# A nanobody against a DUF1566 domain-containing protein

The surface covered by this nanobody belonged to a DUF1566 domain-containing protein from Xanthomonadales. It consisted of one face of a helix and several neighbouring loops, where acidic side chains lay beside hydrophobic ones.

Target sequence: MNAVAQGIAAPAARFMDNGDGTVTDTRSGLMWSKATMCEEEINQRQAEKLCAGLDLAGHTDWRQPTVDELFALADRTRTEPAIDTEAFPDTRSDWYWTSTITAWSSDSAWIVSFSYGDANDLRRVSGYAFVRAVRGVPAGQ

Starting nanobody: QLQLVESGGGLVQAGGSMRLSCAASRNIDNFAMGWHRQAPGKQRELVAKIVADLILYADSVKGRFTISRDNTKNTVYLQMNSLKVEDTAVYYCAAKDLVTFQAYWGQGTQVTVSS

Modelled complex:
Amino acid sequence: MNAVAQGIAAPAARFMDNGDGTVTDTRSGLMWSKATMCEEEINQRQAEKLCAGLDLAGHTDWRQPTVDELFALADRTRTEPAIDTEAFPDTRSDWYWTSTITAWSSDSAWIVSFSYGDANDLRRVSGYAFVRAVRGVPAGQ
Amino acid sequence: QLQLVESGGGLVQAGGSMRLSCAASRNIDNFAMGWHRQAPGKQRELVAKIVADLILYADSVKGRFTISRDNTKNTVYLQMNSLKVEDTAVYYCAAKDLVTFQAYWGQGTQVTVSS
Repeated sequence: MNAVAQGIAAPAARFMDNGDGTVTDTRSGLMWSKATMCEEEINQRQAEKLCAGLDLAGHTDWRQPTVDELFALADRTRTEPAIDTEAFPDTRSDWYWTSTITAWSSDSAWIVSFSYGDANDLRRVSGYAFVRAVRGVPAGQ
Repeated sequence: QLQLVESGGGLVQAGGSMRLSCAASRNIDNFAMGWHRQAPGKQRELVAKIVADLILYADSVKGRFTISRDNTKNTVYLQMNSLKVEDTAVYYCAAKDLVTFQAYWGQGTQVTVSS
């Protein structure tokens, strides 16, 4: 067996578990909550209040993700849940809120499913979904 | 390791009030805290939850029950007003560590509402 085969380094992991309840996505530079932030489904205004009040890992600037940020988190090579479960083991195979309001109605916002990694819209007050918090701005902006 | 000890349960007449306390053995700042209950022959159900600044109530108790927390005393409370016979259950304090996801439960306290 030659030394070259044994010396090939594995590709760097996309997700870095910070060991404090947060995960850094090295592709975007965003920091995510490792947990789904509430065991119950909540409406979008409740999700906003939860994220705004969150003090996790010494950070207080948590927010709901935009639809583009959350859509990029899904791993569409997997299903149920469509995510890297090593990095995000507490992910429901269900809909998650985003802060992105639909263009056709201010009463609705985009949601992303981690069953299959697809997107849809939901009524902000009467609809219920899960939430994962995010902070920061993407690296390389 | 987190230990949770409930107190304040007992017998109360319908229409009365009762306050439950849940003492935690350490700081609870980074925990989601809640109360659940289990009536005889029924599944355990959420009563109230507090996570960060968000408070949630089951529809059956909304307007009658109030959850609060005092992080300086590592204690969570459930104020139960306008009690009904159907509120009779064992009430459990629950905690979820937002960092490790570890869940913790108290031993429960019986609440009995007589007509």

All structures and effects on binding given here were computed, and none was measured in a laboratory. Residues are numbered sequentially along each chain, without an antibody numbering scheme.

Of the binder's three variable loops, CDR2 initially lay against the target's Ile42, Gln46 and Leu50, while CDR3 reached the loops around Asp20, Met37 and Asp90. Each mutant was compared with the parent sequence, meaning the best design at that point.

## 1. K49N/L56I

K49N/L56I was predicted to underperform the parent sequence by a wide margin. The binder's Lys49 had formed salt bridges with the target's Glu39 and Glu40, and binder Leu56 had rested on Glu40 and Ile42. The mutant could not be placed reliably. Lost charge pairing was a plausible cause, although the two mutations were not separated.

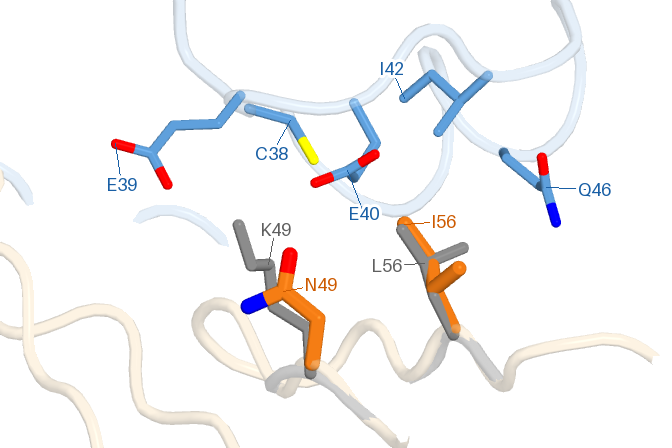
K49N/L56I overlaid on the parent pose near target Glu39, Glu40 and Ile42, with old side chains gray, new ones orange and target residues blue. The close-ups each come from a single predicted structure, whose polar contacts are dashed; the text follows the consensus of the predictions, so the two can differ.

## 2. K96Y/F101N

Against the target, K96Y/F101N was computed to perform far worse than the parent sequence. In CDR3, Lys96 had paired with target Glu39, and Phe101 had covered target Lys34, Ala35, Pro89 and Asp90. With both replaced, no dependable binding geometry emerged, and neither mutation could be blamed alone.

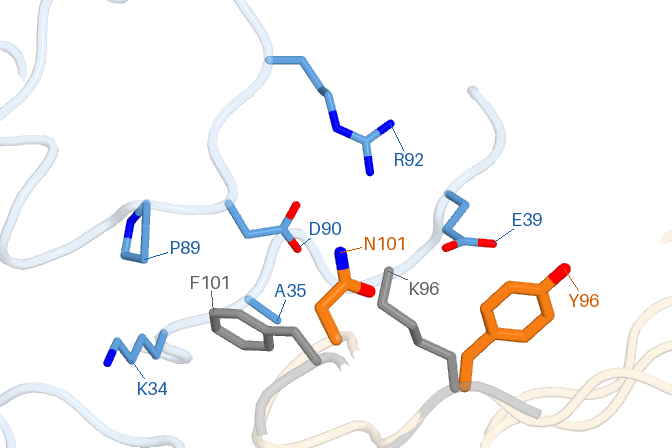
K96Y/F101N overlaid on the parent pose, beside target Lys34, Glu39, Pro89 and Asp90.

## 3. K96R

When K96R was introduced into the parent sequence, predicted binding was greatly weakened. Arginine preserved the positive charge that had paired with target Glu39, yet the complex had no well-defined arrangement. The contacts did not explain so large a loss.

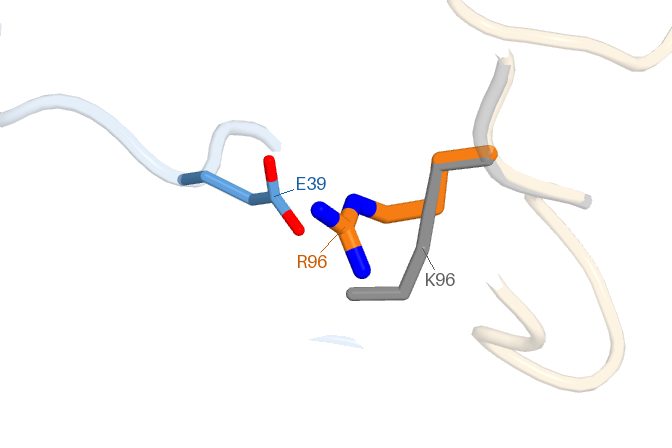
K96R overlaid on the parent pose, next to target Glu39.

## 4. F101A

F101A was, by prediction, probably a much worse binder. It removed the CDR3 ring that had lain across target Lys34, Ala35, Pro89 and Asp90, and the nanobody's placement became uncertain. This parent apparently depended on the ring to hold its position.

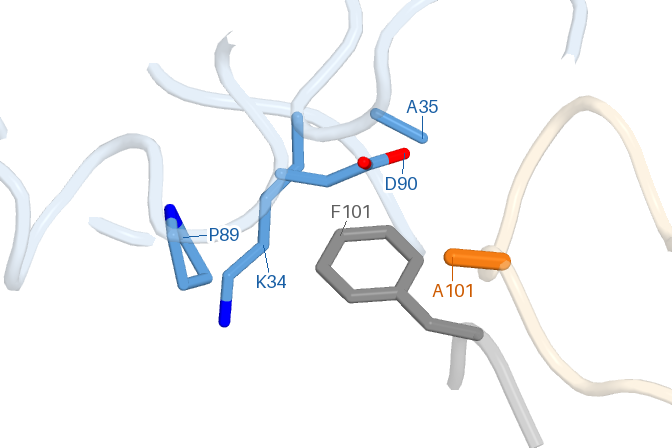
F101A beside target Lys34, Ala35, Pro89 and Asp90.

## 5. D29K

D29K outperformed the parent sequence in predicted binding and was carried forward. Asp29 in CDR1 had made no consistent contact, whereas lysine lay against target Asp55 and formed a salt bridge with it. Reversing the charge seemed to give this loop its own anchor on the target.

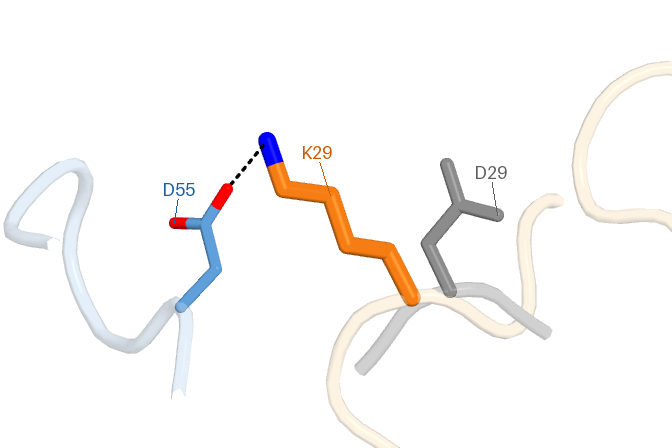
D29K with target Asp55.

## 6. K96R with Lys29 present

The K96R mutant was now predicted to perform better than the parent sequence, and replaced it. Lys96 had paired only with target Glu39. Arginine bridged to both Glu39 and Asp90, lay along Glu39 and donated a hydrogen bond to the backbone of target Thr36. Its broad guanidinium group can serve several partners, but the contrast with mutant 3 suggested that this helped only once Lys29 steadied the complex.

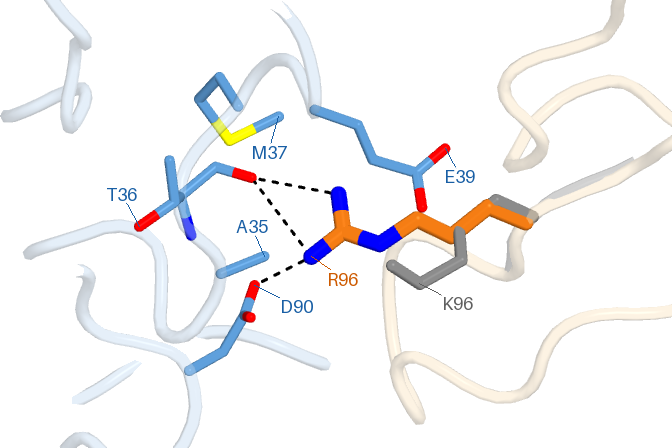
K96R among target Thr36, Glu39 and Asp90.

## 7. V51L/L56N

Introducing V51L/L56N sharply weakened modelled binding. In CDR2, Val51 had touched target Leu50, and Leu56 had touched target Glu40 and Ile42. No trustworthy pose remained. Either the added bulk or the exchange of a hydrophobic side chain for an amide could have been responsible.

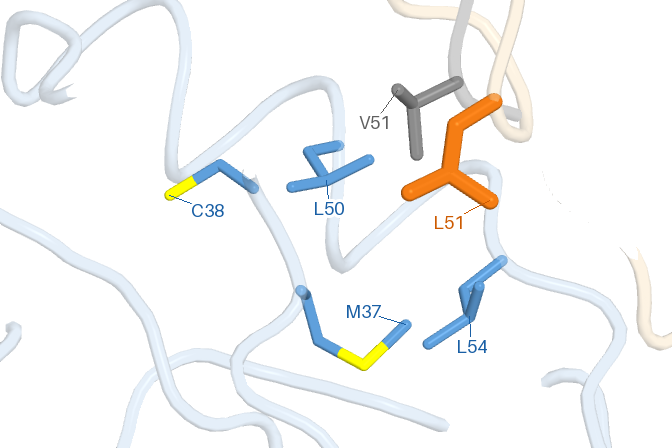
V51L near target Met37, Cys38, Leu50 and Leu54.

## 8. K49V

The prediction marked K49V as probably a worse binder. The binder's Lys49 had bridged to target Glu39 and Glu40, while valine found no lasting contact. A short, uncharged side chain presumably had little to offer two adjacent carboxylates, a reading that also fitted the asparagine of mutant 1.

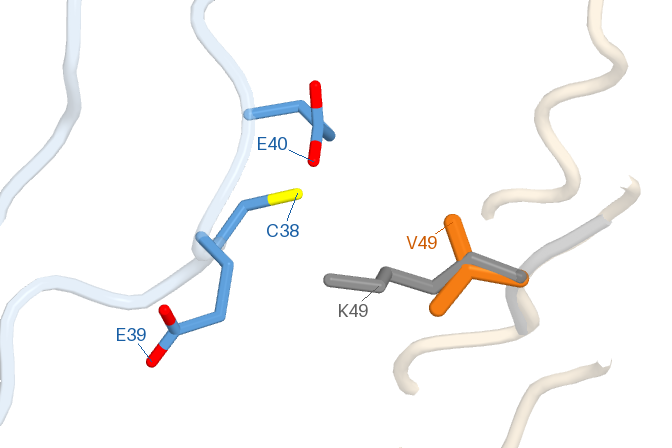
K49V facing target Cys38, Glu39 and Glu40.

## 9. L54F/L98M

L54F/L98M fell far short of the parent sequence in computed binding. Both positions kept their target partners: Ile42, Gln46 and Leu50 for Phe54, and Met37 for Met98. Elsewhere, binder Val51 and Asp53 lost their contacts with the helix, and Arg96 lost its hydrogen bond to target Thr36. One or both replacements may have shifted the way the binder sat.

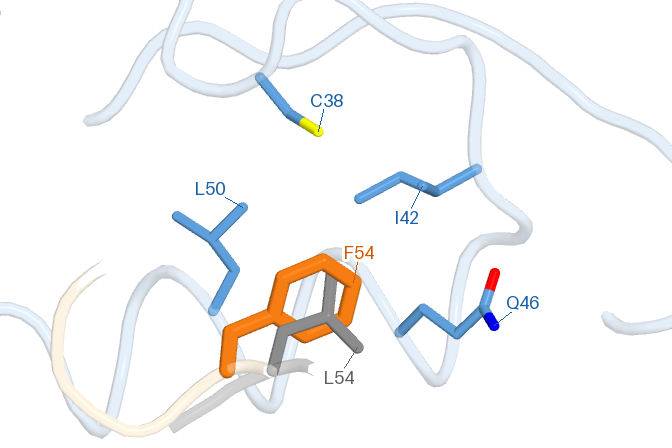
L54F against target Ile42, Gln46 and Leu50.

## 10. A52M

Against the target, A52M was expected to perform worse than the parent sequence. Ala52 in CDR2 had fitted against target Gly53 and Leu54. Methionine reached target Leu50, Leu54 and Asp55, but the neighbouring binder Asp53 lost touch with Gly53. The longer chain may have propped the loop away from the helix.

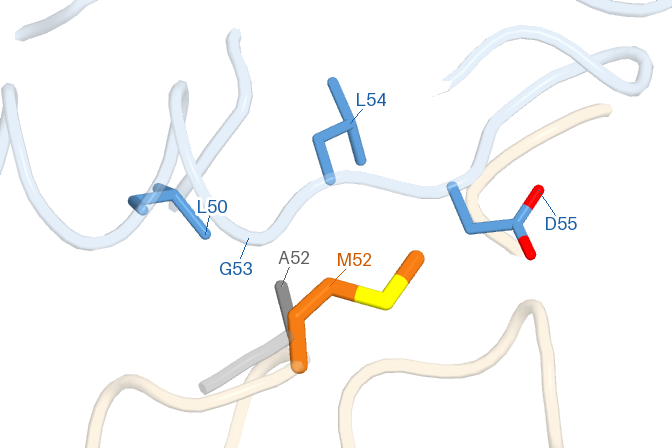
A52M beside target Leu50, Gly53, Leu54 and Asp55.

## 11. F101A/A103S

When F101A/A103S was introduced, predicted binding improved, and both CDR3 mutations were retained. Ala101 kept only target Asp90 from the ring's former partners, while Ser103 grazed target Glu39 where alanine had made no steady contact. These contacts did not explain the gain, and neither mutation could be credited alone. Unlike in mutant 4, Lys29 and Arg96 were present and may have made the ring dispensable.

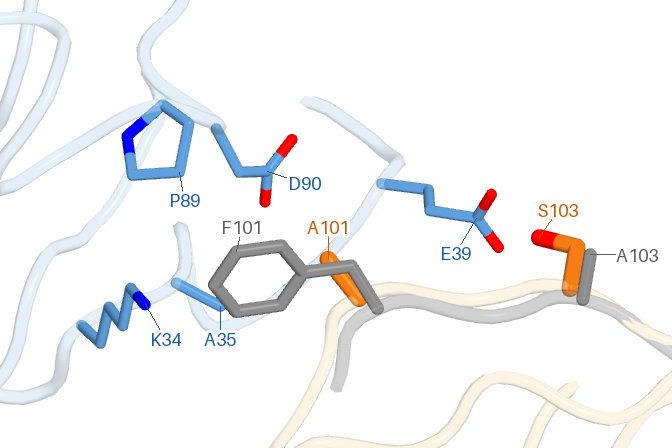
F101A/A103S with target Lys34, Ala35, Glu39, Pro89 and Asp90.

## 12. R96K

The reversion R96K was modelled as probably a poorer binder. Lysine kept the hydrogen bond to target Thr36 and the salt bridge to Asp90, but touched Glu39 without bridging to it. A new hydrogen bond from binder Ser103 to Glu39 did not make up the difference. With Lys29 in place, the broader arginine appeared to suit this polar site better.

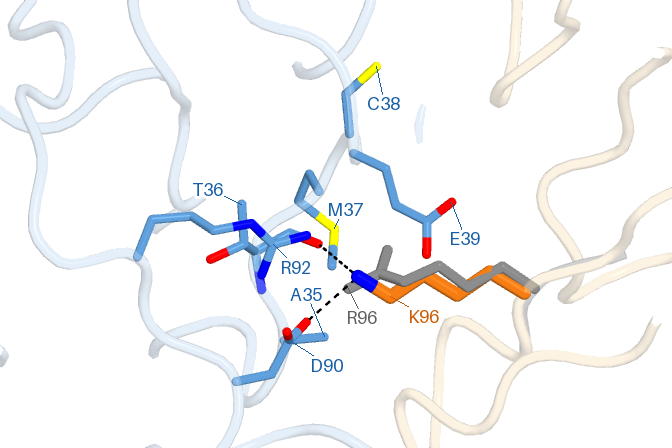
R96K among target Thr36, Glu39, Asp90 and Arg92.

## 13. D53W

D53W was predicted to underperform the parent sequence severely. Asp53 in CDR2 had rested on target Gly53, whereas tryptophan lay against the target's Lys49. Binder Arg96 also lost its salt bridge to Glu39. Glycine permits a close approach to a helix, and accommodating an indole there may have displaced the binder.

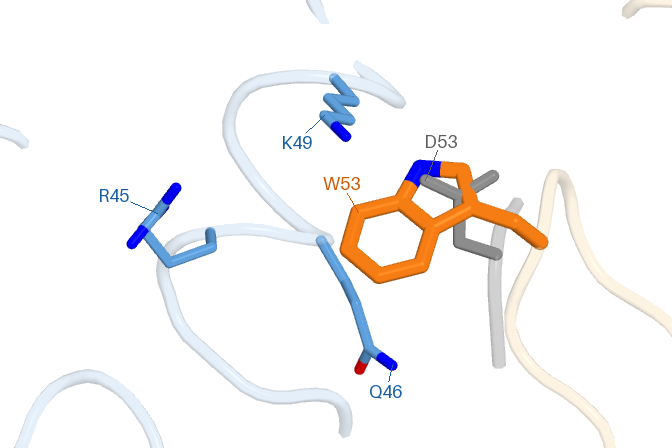
D53W near target Arg45, Gln46 and Lys49, with the parent binder overlaid on the mutant's pose.

## 14. V51L/A101G

The V51L/A101G mutant performed worse than the parent sequence in the prediction. Leu51 added target Cys38 to its contact with Leu50, while Gly101 no longer reached target Asp90. Binder Asp53 gained target Lys49, but binder Ala52 left target Leu54, and Arg96 lost its bridge to Glu39. Both mutants containing Leu51 thus fared poorly, though neither isolated it.

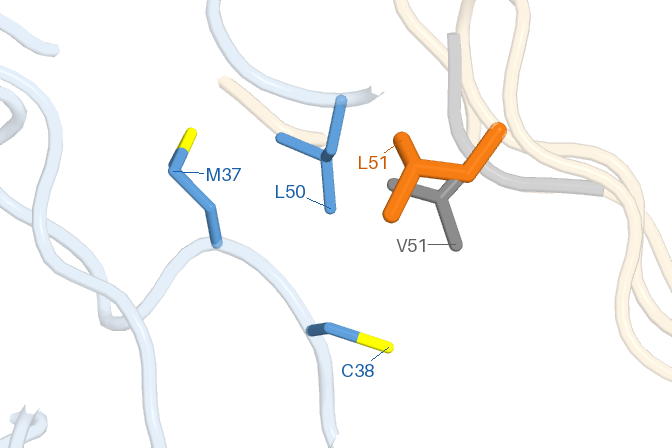
V51L beside target Met37, Cys38 and Leu50.

## 15. D53Y

With D53Y in the parent sequence, computed binding was weakened. Tyrosine kept target Gly53 and extended over the target's Lys49 and Ala52, while the binder's own Ala52 gained target Leu50. Arg96 again lost its bridge to Glu39. As with tryptophan, a ring here seemed to disturb the wider fit.

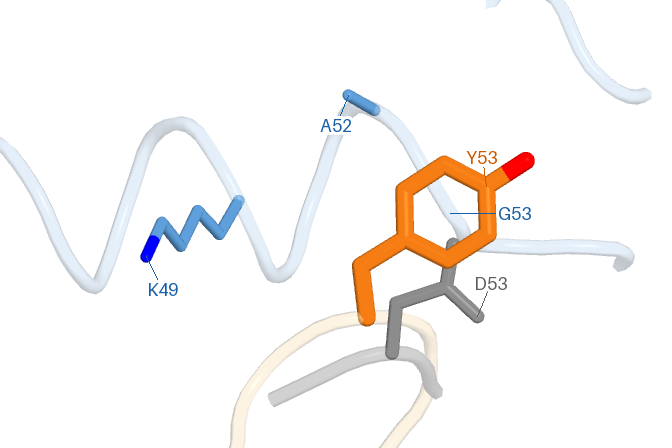
D53Y against target Lys49, Ala52 and Gly53.

## 16. A52Y

A52Y was probably a weaker binder, according to the prediction. Tyrosine retained alanine's contacts with target Gly53 and Leu54, and added packing and a hydrogen bond with Asp55. The contacts offered no reason for the decline, although the similar result with methionine suggested a preference for a small residue.

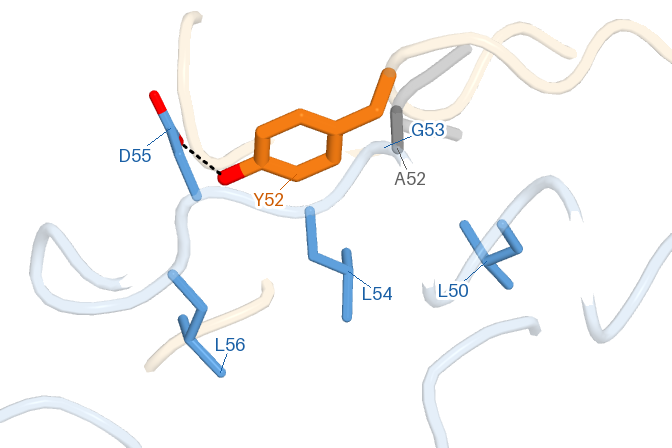
A52Y with target Gly53, Leu54 and Asp55.

## 17. S103T

S103T roughly matched the parent sequence in predicted binding and was not adopted. Threonine, like serine, only brushed target Glu39. Binder Arg96 lost its salt bridge to that glutamate at no evident cost, so the loss of this bridge was unlikely to explain the earlier declines by itself.

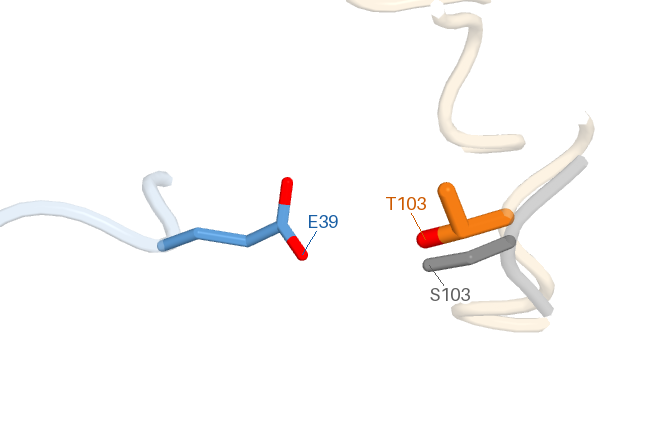
S103T next to target Glu39.

## 18. L56T/R96Y

Against the target, L56T/R96Y was predicted to perform far worse than the parent sequence. Thr56 gave up target Ile42 and scarcely reached Gln46. Tyr96 lay against target Cys38 and Glu39 and hydrogen-bonded to Asp90 and the Thr36 backbone, but formed no salt bridges. Binder Ser103 gained a hydrogen bond to Glu39, while binder Leu46, Leu54 and Val99 lost target Glu40, Ile42 and Asp20, respectively. Lost charge and lost hydrophobic packing could each have contributed.

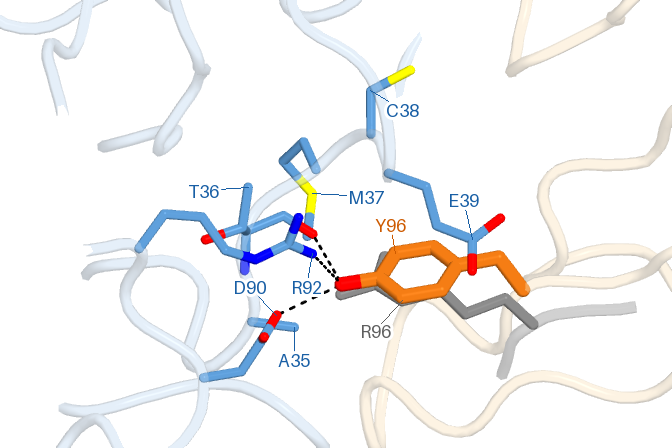
R96Y among target Thr36, Cys38, Glu39 and Asp90.

## The resulting nanobody

The best design was mutant 11, which carried D29K/K96R/F101A/A103S and was predicted to bind far better than the starting nanobody, with a confidently modelled interface.

Final sequence: QLQLVESGGGLVQAGGSMRLSCAASRNIKNFAMGWHRQAPGKQRELVAKIVADLILYADSVKGRFTISRDNTKNTVYLQMNSLKVEDTAVYYCAARDLVTAQSYWGQGTQVTVSS

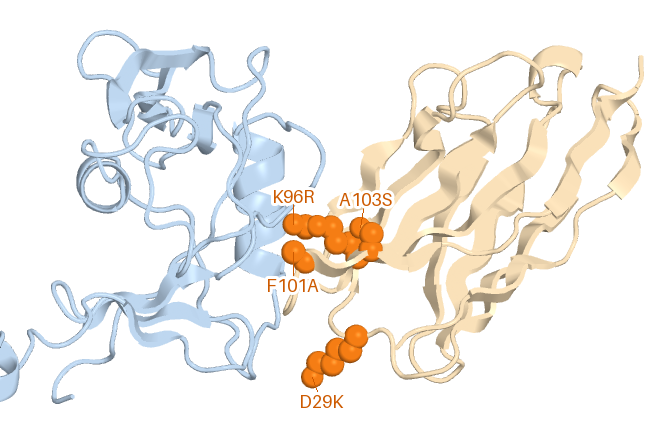
The whole final complex, with the target pale blue, the binder pale orange and side chains that differ from the start as orange spheres.

## What the target asked of a binder

The predictions favored positive charge from all three binder loops, directed at the target's acidic residues: Lys29 at Asp55, Lys49 at Glu39 and Glu40, and Arg96 between Glu39 and Asp90. Every mutant that removed the charge at position 49 or 96 fared worse. Context mattered, since arginine was preferred only once Lys29 was present, and Ala101 was accepted only alongside Lys29, Arg96 and Ser103. Serine and threonine served about equally at position 103.

Along the helix and around target Ile42, the predictions favored keeping the binder's aliphatic Val51, Leu54 and Leu56, although these were changed only in double mutants. Near target Gly53, they favored the compact Ala52 and Asp53. Long or aromatic side chains at those two binder positions were best avoided, because they lowered predicted binding even when they touched more of the target.